The target was urease subunit gamma: MVAERRKARGVKLNYPEAIALISMEIIEGARDGKTVAELMSYGRTLLTRDDVMEGIAEMIPDVQVEATFPDGTKLVTVHDPIV

The starting design was a 94-residue minibinder: GYEAKGFTEEEMKIIKKLMKKLIKILKKNEDNLPLFLLLRKIAAEYLGVEKSEISIIVNKIYDDGELAEVHVFVLYNDGTLIHGWWDKAEDENQ

A model of the two together, with the target as the first chain:
Amino acid sequence: MVAERRKARGVKLNYPEAIALISMEIIEGARDGKTVAELMSYGRTLLTRDDVMEGIAEMIPDVQVEATFPDGTKLVTVHDPIV
Amino acid sequence: GYEAKGFTEEEMKIIKKLMKKLIKILKKNEDNLPLFLLLRKIAAEYLGVEKSEISIIVNKIYDDGELAEVHVFVLYNDGTLIHGWWDKAEDENQ
């Protein structure tokens, strides 16, 4: 995914890139069988303010992701995902 | 507005209609699982894919307690991203 390659090169992420990176990790974690609680904690470990362009952290007070778990589809909300 | 990479001109016409529909629904409803399941169903129908191939992500931005921006993303399992949005500035310029 483009966002993952940009972060790996040290390039600061823009708004859709930050959303996509966080969301993809949540969606894949759900498929891997992580719990909602685990994903809510994990989602806060992915990006720091230094990883994103100025102002992006404040634009994302939370991310709401519809994710499919082995036991069904659930809504995962990660509060203040960019630390 | 809306943005998607890797789609034909005809697919982009469908995407435009889809984003307008999803945003209209999102502006009038609170975010909950039943709403997200409805949005995914609509998106799958418009895009001609199975519901299991896509996921819905939403971000709403408020200013002084008033809805200022709505962002919706349709994310394919392979990482393909469709992004649609509405903001008050865009509304006032139309």
């Amino acid at each position: 995914m483009v966002a993952e390659r940009r972060k790996a090169r040290g390039v600061k992420l823009n708004y859709p890139e930050a959303i996509a990176l966080i969301s993809m990790e949540i969606i894949e974690g759900a498929r891997d069988g992580k719990t909602v609680a685990e994903l809510m904690s994990y989602g806060r470990t992915l990006l720091t303010r230094d990883d994103v362009m100025e102002g992006i952290a404040e634009m994302i007070p939370d991310v709401q992701v519809e994710a499919t778990f082995p036991d069904g589809t659930k809504l995962v909300t990660v509060h203040d995902p960019i630390v | 507005g809306y943005e998607a990479k890797g789609f034909t001109e005809e697919e982009m016409k469908i995407i435009k209609k889809l984003m307008k529909k999803l945003i209209k629904i999102l502006k009038k409803n609170e975010d909950n699982l039943p709403l997200f399941l409805l949005l995914r169903k609509i998106a799958a129908e418009y895009l001609g894919v199975e519901k299991s191939e896509i996921s819905i992500i939403v971000n709403k931005i408020y200013d002084d307690g008033e809805l200022a921006e709505v962002h919706v993303f349709v994310l394919y399992n392979d990482g393909t991203l469709i992004h649609g949005w509405w903001d008050k500035a865009e509304d006032e310029n139309q």

The site combined helical surface, including target Y15, P16, I19, S23, M24 and M59, with a strand running from D62 to E66. The binder's second strand paired with this target strand through backbone hydrogen bonds, while its sheet faced the helices and its second helix lay near target E66 and L75. All structures and binding effects described here were computed, and however plausible, they remain predictions. The best design at each stage, initially the starting one, served as the reference.

Following S55T+Y76L, the binder was predicted to bind about as tightly as the reference. On the second strand, threonine kept serine's contact with target I27 and also reached E66. On the third, leucine gave up only a marginal contact with target M24. Neither replacement was kept.

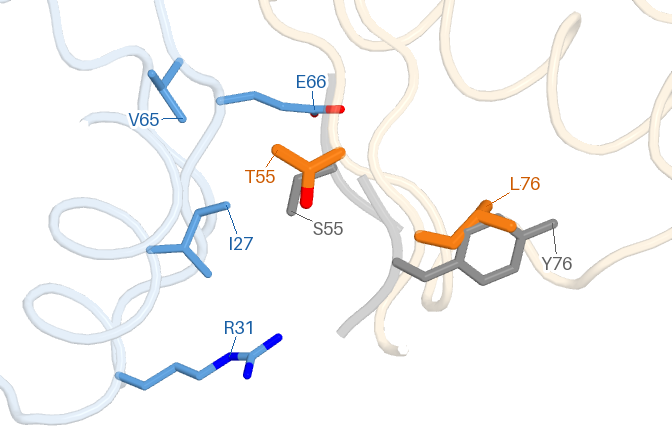
S55T+Y76L near target I27, R31, V65 and E66, with old side chains gray, new ones orange and target residues blue. Only one of the repeated predictions is pictured each time, with dashes for its possible hydrogen bonds; the discussion ignores those that don't recur across predictions.

Carrying N32L+L33Q+F73Y, the binder was expected to be weaker than the reference, and it could not be placed reliably on the target. Loop residue N32 had only grazed target L75, but L33 had packed against target T73 and K74, and F73 against Y15, P16 and I19. Adding polar groups at these packing positions may have been costly.

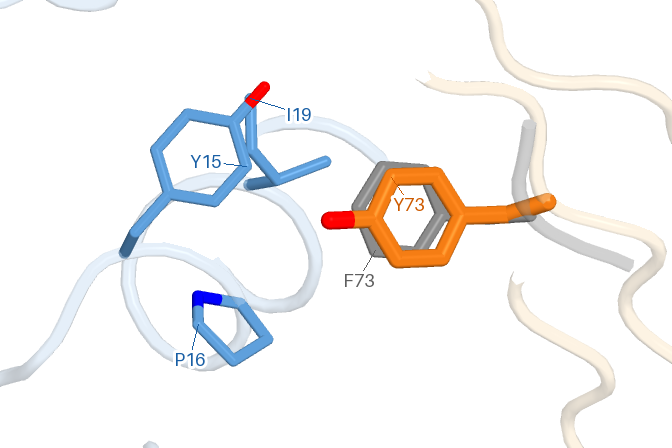
F73Y beside target Y15, P16 and I19.

F36A+S55A+I57Y appeared highly detrimental to predicted binding, leaving no dependable model of the complex. Helical F36 had covered target Q64, E66 and L75, while S55 had met I27 and I57 had rested on S23 and V65. The alanines offered less surface, and tyrosine may have crowded the paired strands, but these effects could not be separated.

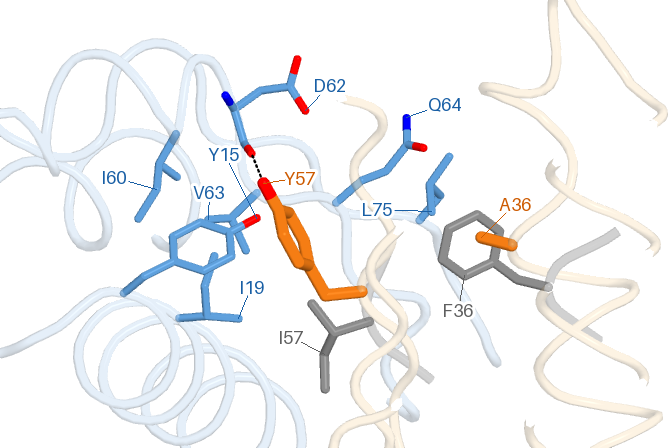
I57Y and F36A, with target Y15, I19, V63, Q64 and L75 among the residues drawn.

Introduced into the binder, K5E+I61L was a predicted improvement. Loop position 5 made no steady target contact with either side chain. On the second strand, leucine retained isoleucine's packing against target M59 and extended it to P61, suggesting that branching farther from the backbone suited this nonpolar patch. Both replacements entered the reference.

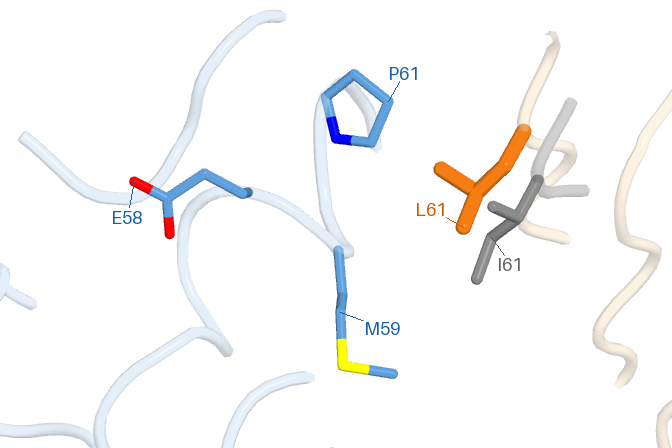
I61L beside target E58, M59 and P61.

N32Q+V58I appeared to have little effect on modelled binding and was set aside. Glutamine, like asparagine, only brushed target L75. Position 58 bonded to target Q64 through its backbone, which isoleucine did just as valine had. A new contact between binder L37 and target E66 brought no evident advantage.

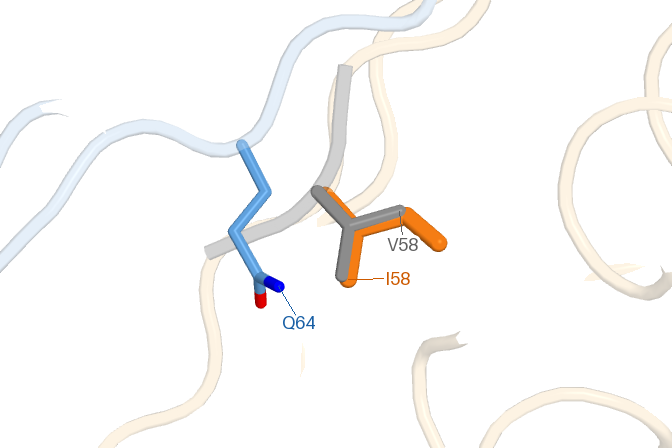
V58I beside target Q64.

Put simply, N59L+L75I made the binder stick far less tightly in the prediction, and its placement became uncertain. N59, on the second strand, had hydrogen-bonded to target Y15 and the backbone of M59, which a leucine side chain cannot do. Binder L75, on the third strand, had packed against target M24, so its altered branching may also have contributed.

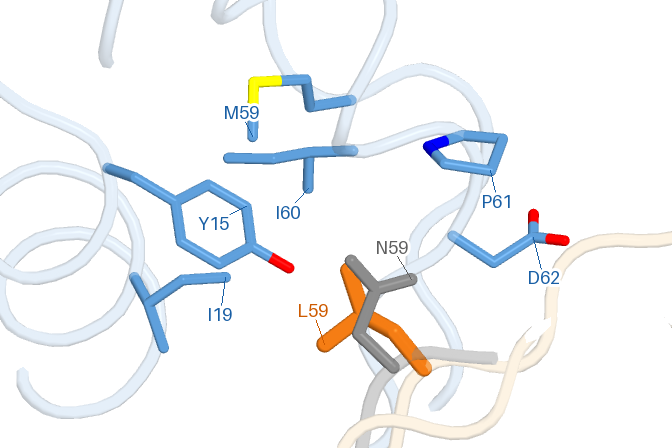
N59L among target Y15, I19 and M59 to D62.

Following L75M+L81I, predicted binding stayed about level, and the reference stood. Methionine kept the contact with target M24 and added A20, while position 81, on the fourth strand, moved from target P16 to A20. This helical face seemed to tolerate some reshuffling of nonpolar side chains.

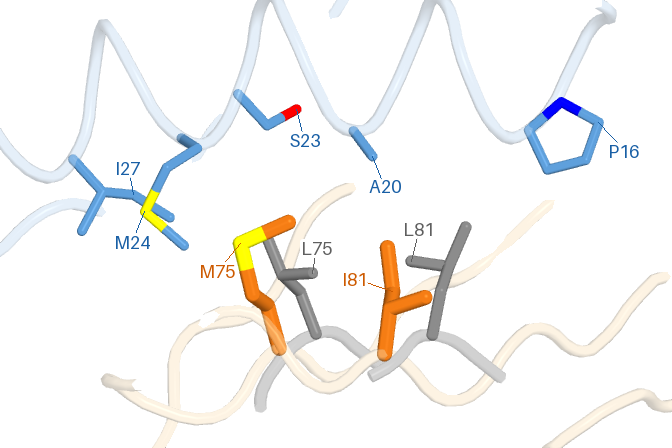
L75M+L81I facing target P16, A20, S23, M24 and I27.

Carrying L37K+H83W, the binder was computed to be stronger than the reference. On the fourth strand, histidine had packed against target Y15, whereas the broader tryptophan ring covered P16 as well. On the second helix, lysine packed against target T73, which leucine had scarcely reached. These gains, with a new contact from binder L33 to target E66, may have outweighed the loss of I56's backbone hydrogen bond to E66. Both replacements were carried forward.

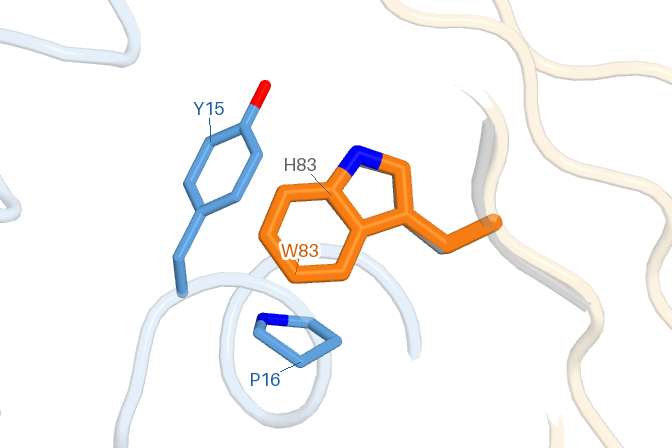
H83W beside target Y15 and P16.

N59W+L75F appeared severely detrimental to predicted binding, and no trustworthy arrangement of the chains emerged. Tryptophan was unlikely to reproduce the small amide's hydrogen bonds to target Y15 and M59, and phenylalanine placed a rigid ring where leucine had met target M24. Either could have obstructed the fit.

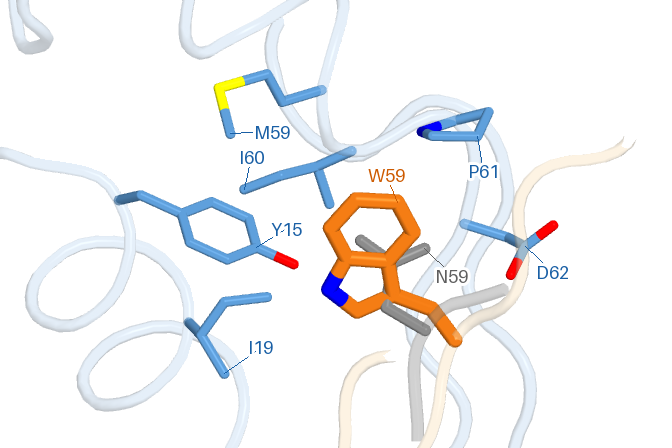
N59W laid onto the earlier design's pose, among target Y15, I19 and M59 to D62.

Introduced into the reference, L61Y+N77M was a neutral change for predicted binding and was not retained. Tyrosine traded leucine's packing on target M59 and P61 for hydrogen bonds to Y15 and the M59 backbone. Binder H71 also bonded to Y15, but N59 lost its bond to M59, so gains and losses may have cancelled. Loop position 77 stayed at the fringe of target M24 and R31.

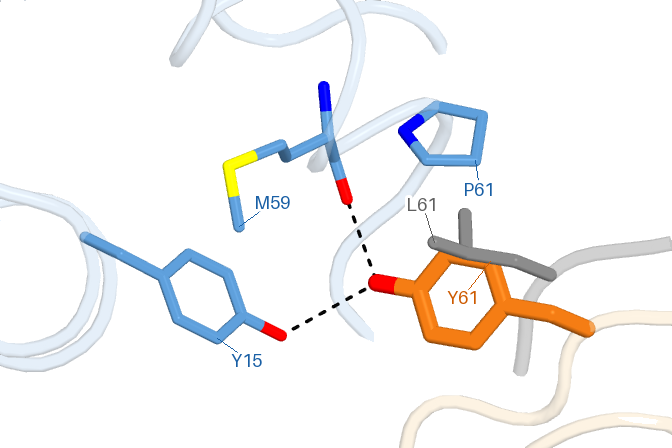
L61Y beside target Y15, M59 and P61.

D31M+L81K appeared to impair modelled binding. Methionine in the loop loosened aspartate's contact with target Q64, and lysine abandoned leucine's packing on target P16. Nearby, binder W83 lost both Y15 and P16, although I82 and W86 gained contacts. A charge at position 81 may have unsettled this nonpolar cluster.

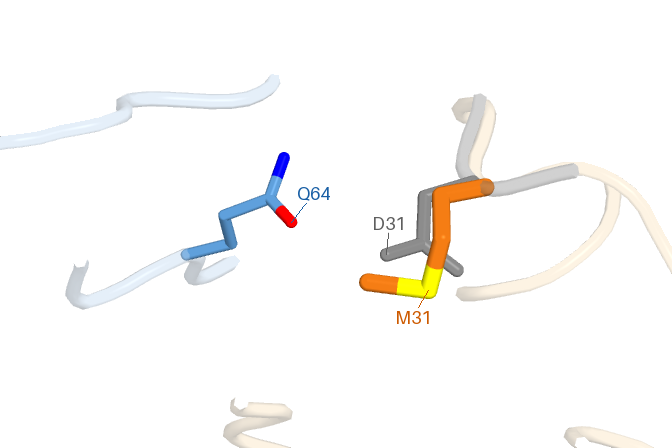
D31M beside target Q64.

Put simply, F36I+V70I+F73V was predicted to make the binder stick far more tightly. Valine at 73 still packed against target Y15, P16 and I19, so that contact did not require a ring. Isoleucine at 36 kept only target L75, and position 70 made no steady target contact before or after. Binder K37 gained a salt bridge to target E66, and N59 gained packing on Y15 and a hydrogen bond to the D62 backbone, while D31 and L33 lost contacts. Less bulk may have let the surfaces settle together differently, though no replacement was tested alone. The variant became the reference.

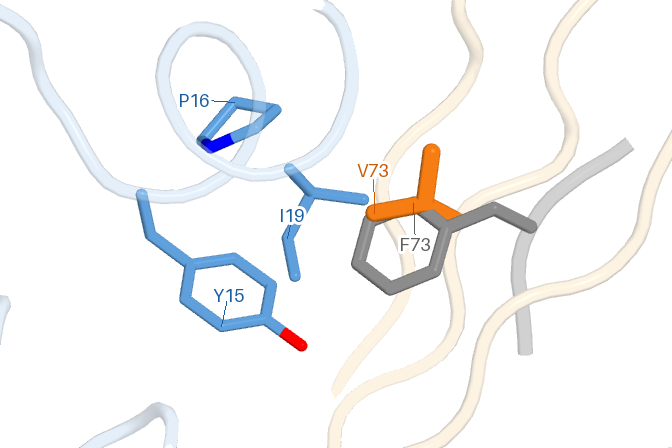
F73V beside target Y15, P16 and I19.

Following I57F+L75Q, the binder was expected to bind much less tightly. Phenylalanine kept target I19 and S23 but lost V65, and glutamine set a polar amide against nonpolar A20 and M24, where leucine had been. Binder R40 also lost its salt bridge to target E66, and N59 its packing on Y15, suggesting a disturbance across the interface.

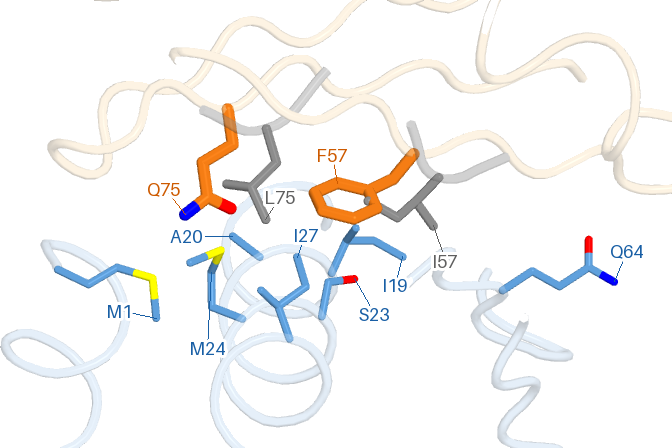
I57F+L75Q, with target I19, A20, S23, M24 and I27 among the residues drawn.

Carrying I56R+N59K, the binder was predicted to be far weaker, with no well-defined position on the target. I56 had made only glancing contact with target Q64, whereas N59 had hydrogen-bonded to Y15 and the D62 backbone. A long, charged lysine probably fitted that spot poorly, although the arginine could have shared responsibility.

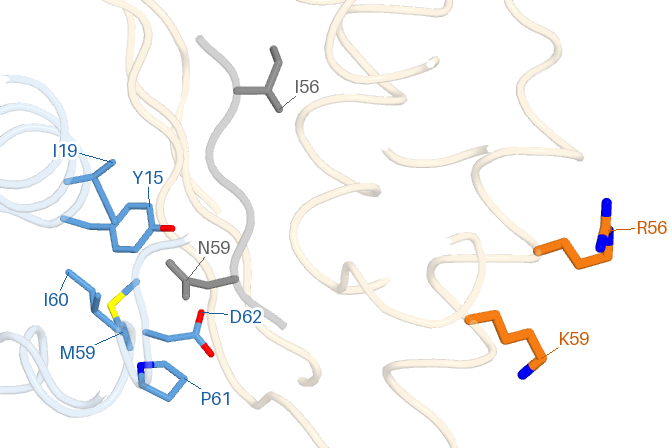
N59K and I56R laid onto the earlier design's pose, with target Y15, I19 and M59 to D62.

I56Y+L61I appeared strongly detrimental to computed binding. Position 56 still barely reached target Q64, and position 61, restored to isoleucine, still packed on target M59. Binder I57 lost target V65, and E3 gained a salt bridge to target R6. These modest shifts did not explain so large a decline.

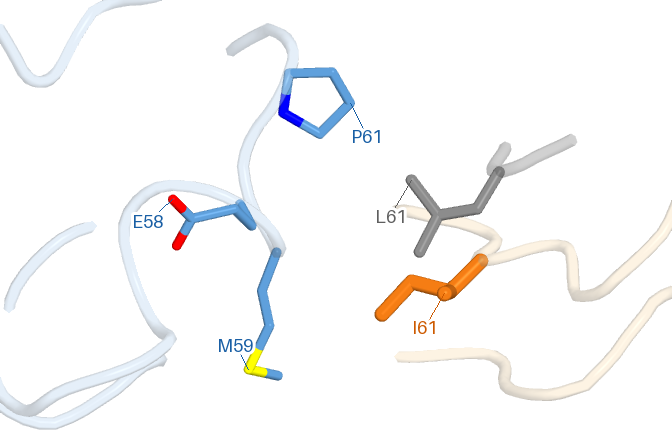
L61I beside target E58, M59 and P61.

Introduced into the reference, S55E+L75M was a major predicted setback. Methionine kept leucine's contacts with target A20 and M24, while glutamate packed against I27, which serine had only skimmed. Binder K37 and R40 both lost their salt bridges to target E66, and I57 lost V65. Since L75M had been tolerated in an earlier background, suspicion fell on the new negative charge, which might have competed with E66 for those basic residues.

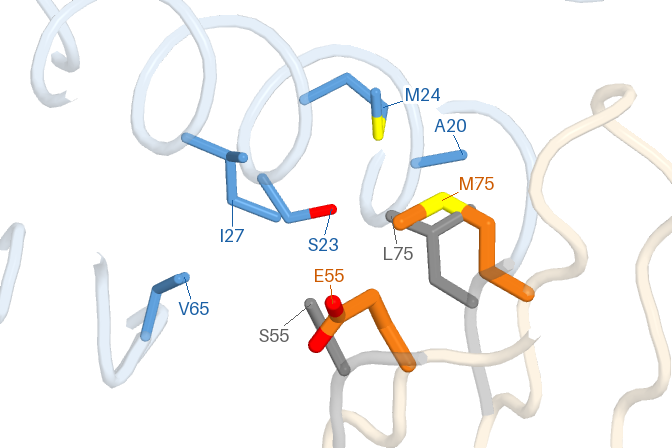
L75M and S55E near target A20, S23, M24, I27 and V65.

The best design overall combined K5E+F36I+L37K+I61L+V70I+F73V+H83W. It had a confidently modelled interface and was predicted to bind far better than the starting design.

Its sequence was: GYEAEGFTEEEMKIIKKLMKKLIKILKKNEDNLPLIKLLRKIAAEYLGVEKSEISIIVNKLYDDGELAEIHVVVLYNDGTLIWGWWDKAEDENQ

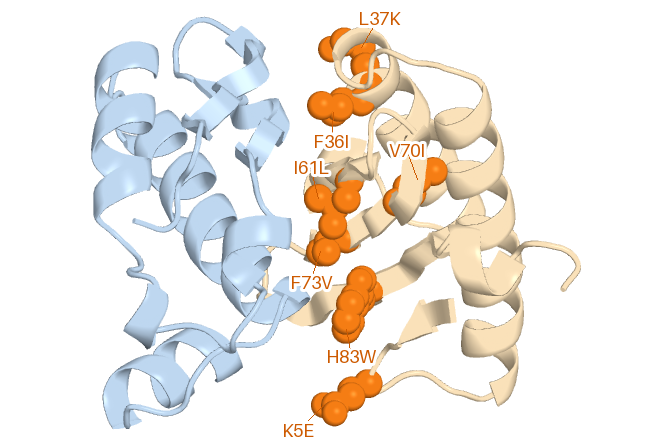
The final complex, with the target pale blue, the binder pale orange and side chains that differ from the start as orange spheres.

Against this target, the predictions favored a largely nonpolar sheet with a few well-placed polar groups. Binder V73, L81 and W83, aided by H71, covered the patch formed by target Y15, P16, I19 and A20, combining compact aliphatic side chains with a broad ring at 83. Binder I57 fitted against target I19, S23 and V65, leucine at 75 against A20 and M24, and leucine at 61 against M59. On the second helix, aliphatic L33 and I36 covered target L75. The polar anchors were the small amide of N59, bonded to target Y15 and the D62 backbone, and the positive charges of K37 and R40, paired with target E66.

The predictions disfavored variants that replaced N59, put an aromatic ring at 57, placed a polar or charged side chain at 75 or 81, or introduced a negative charge at 55. Because replacements always came in groups, these preferences were inferences about individual positions rather than isolated effects.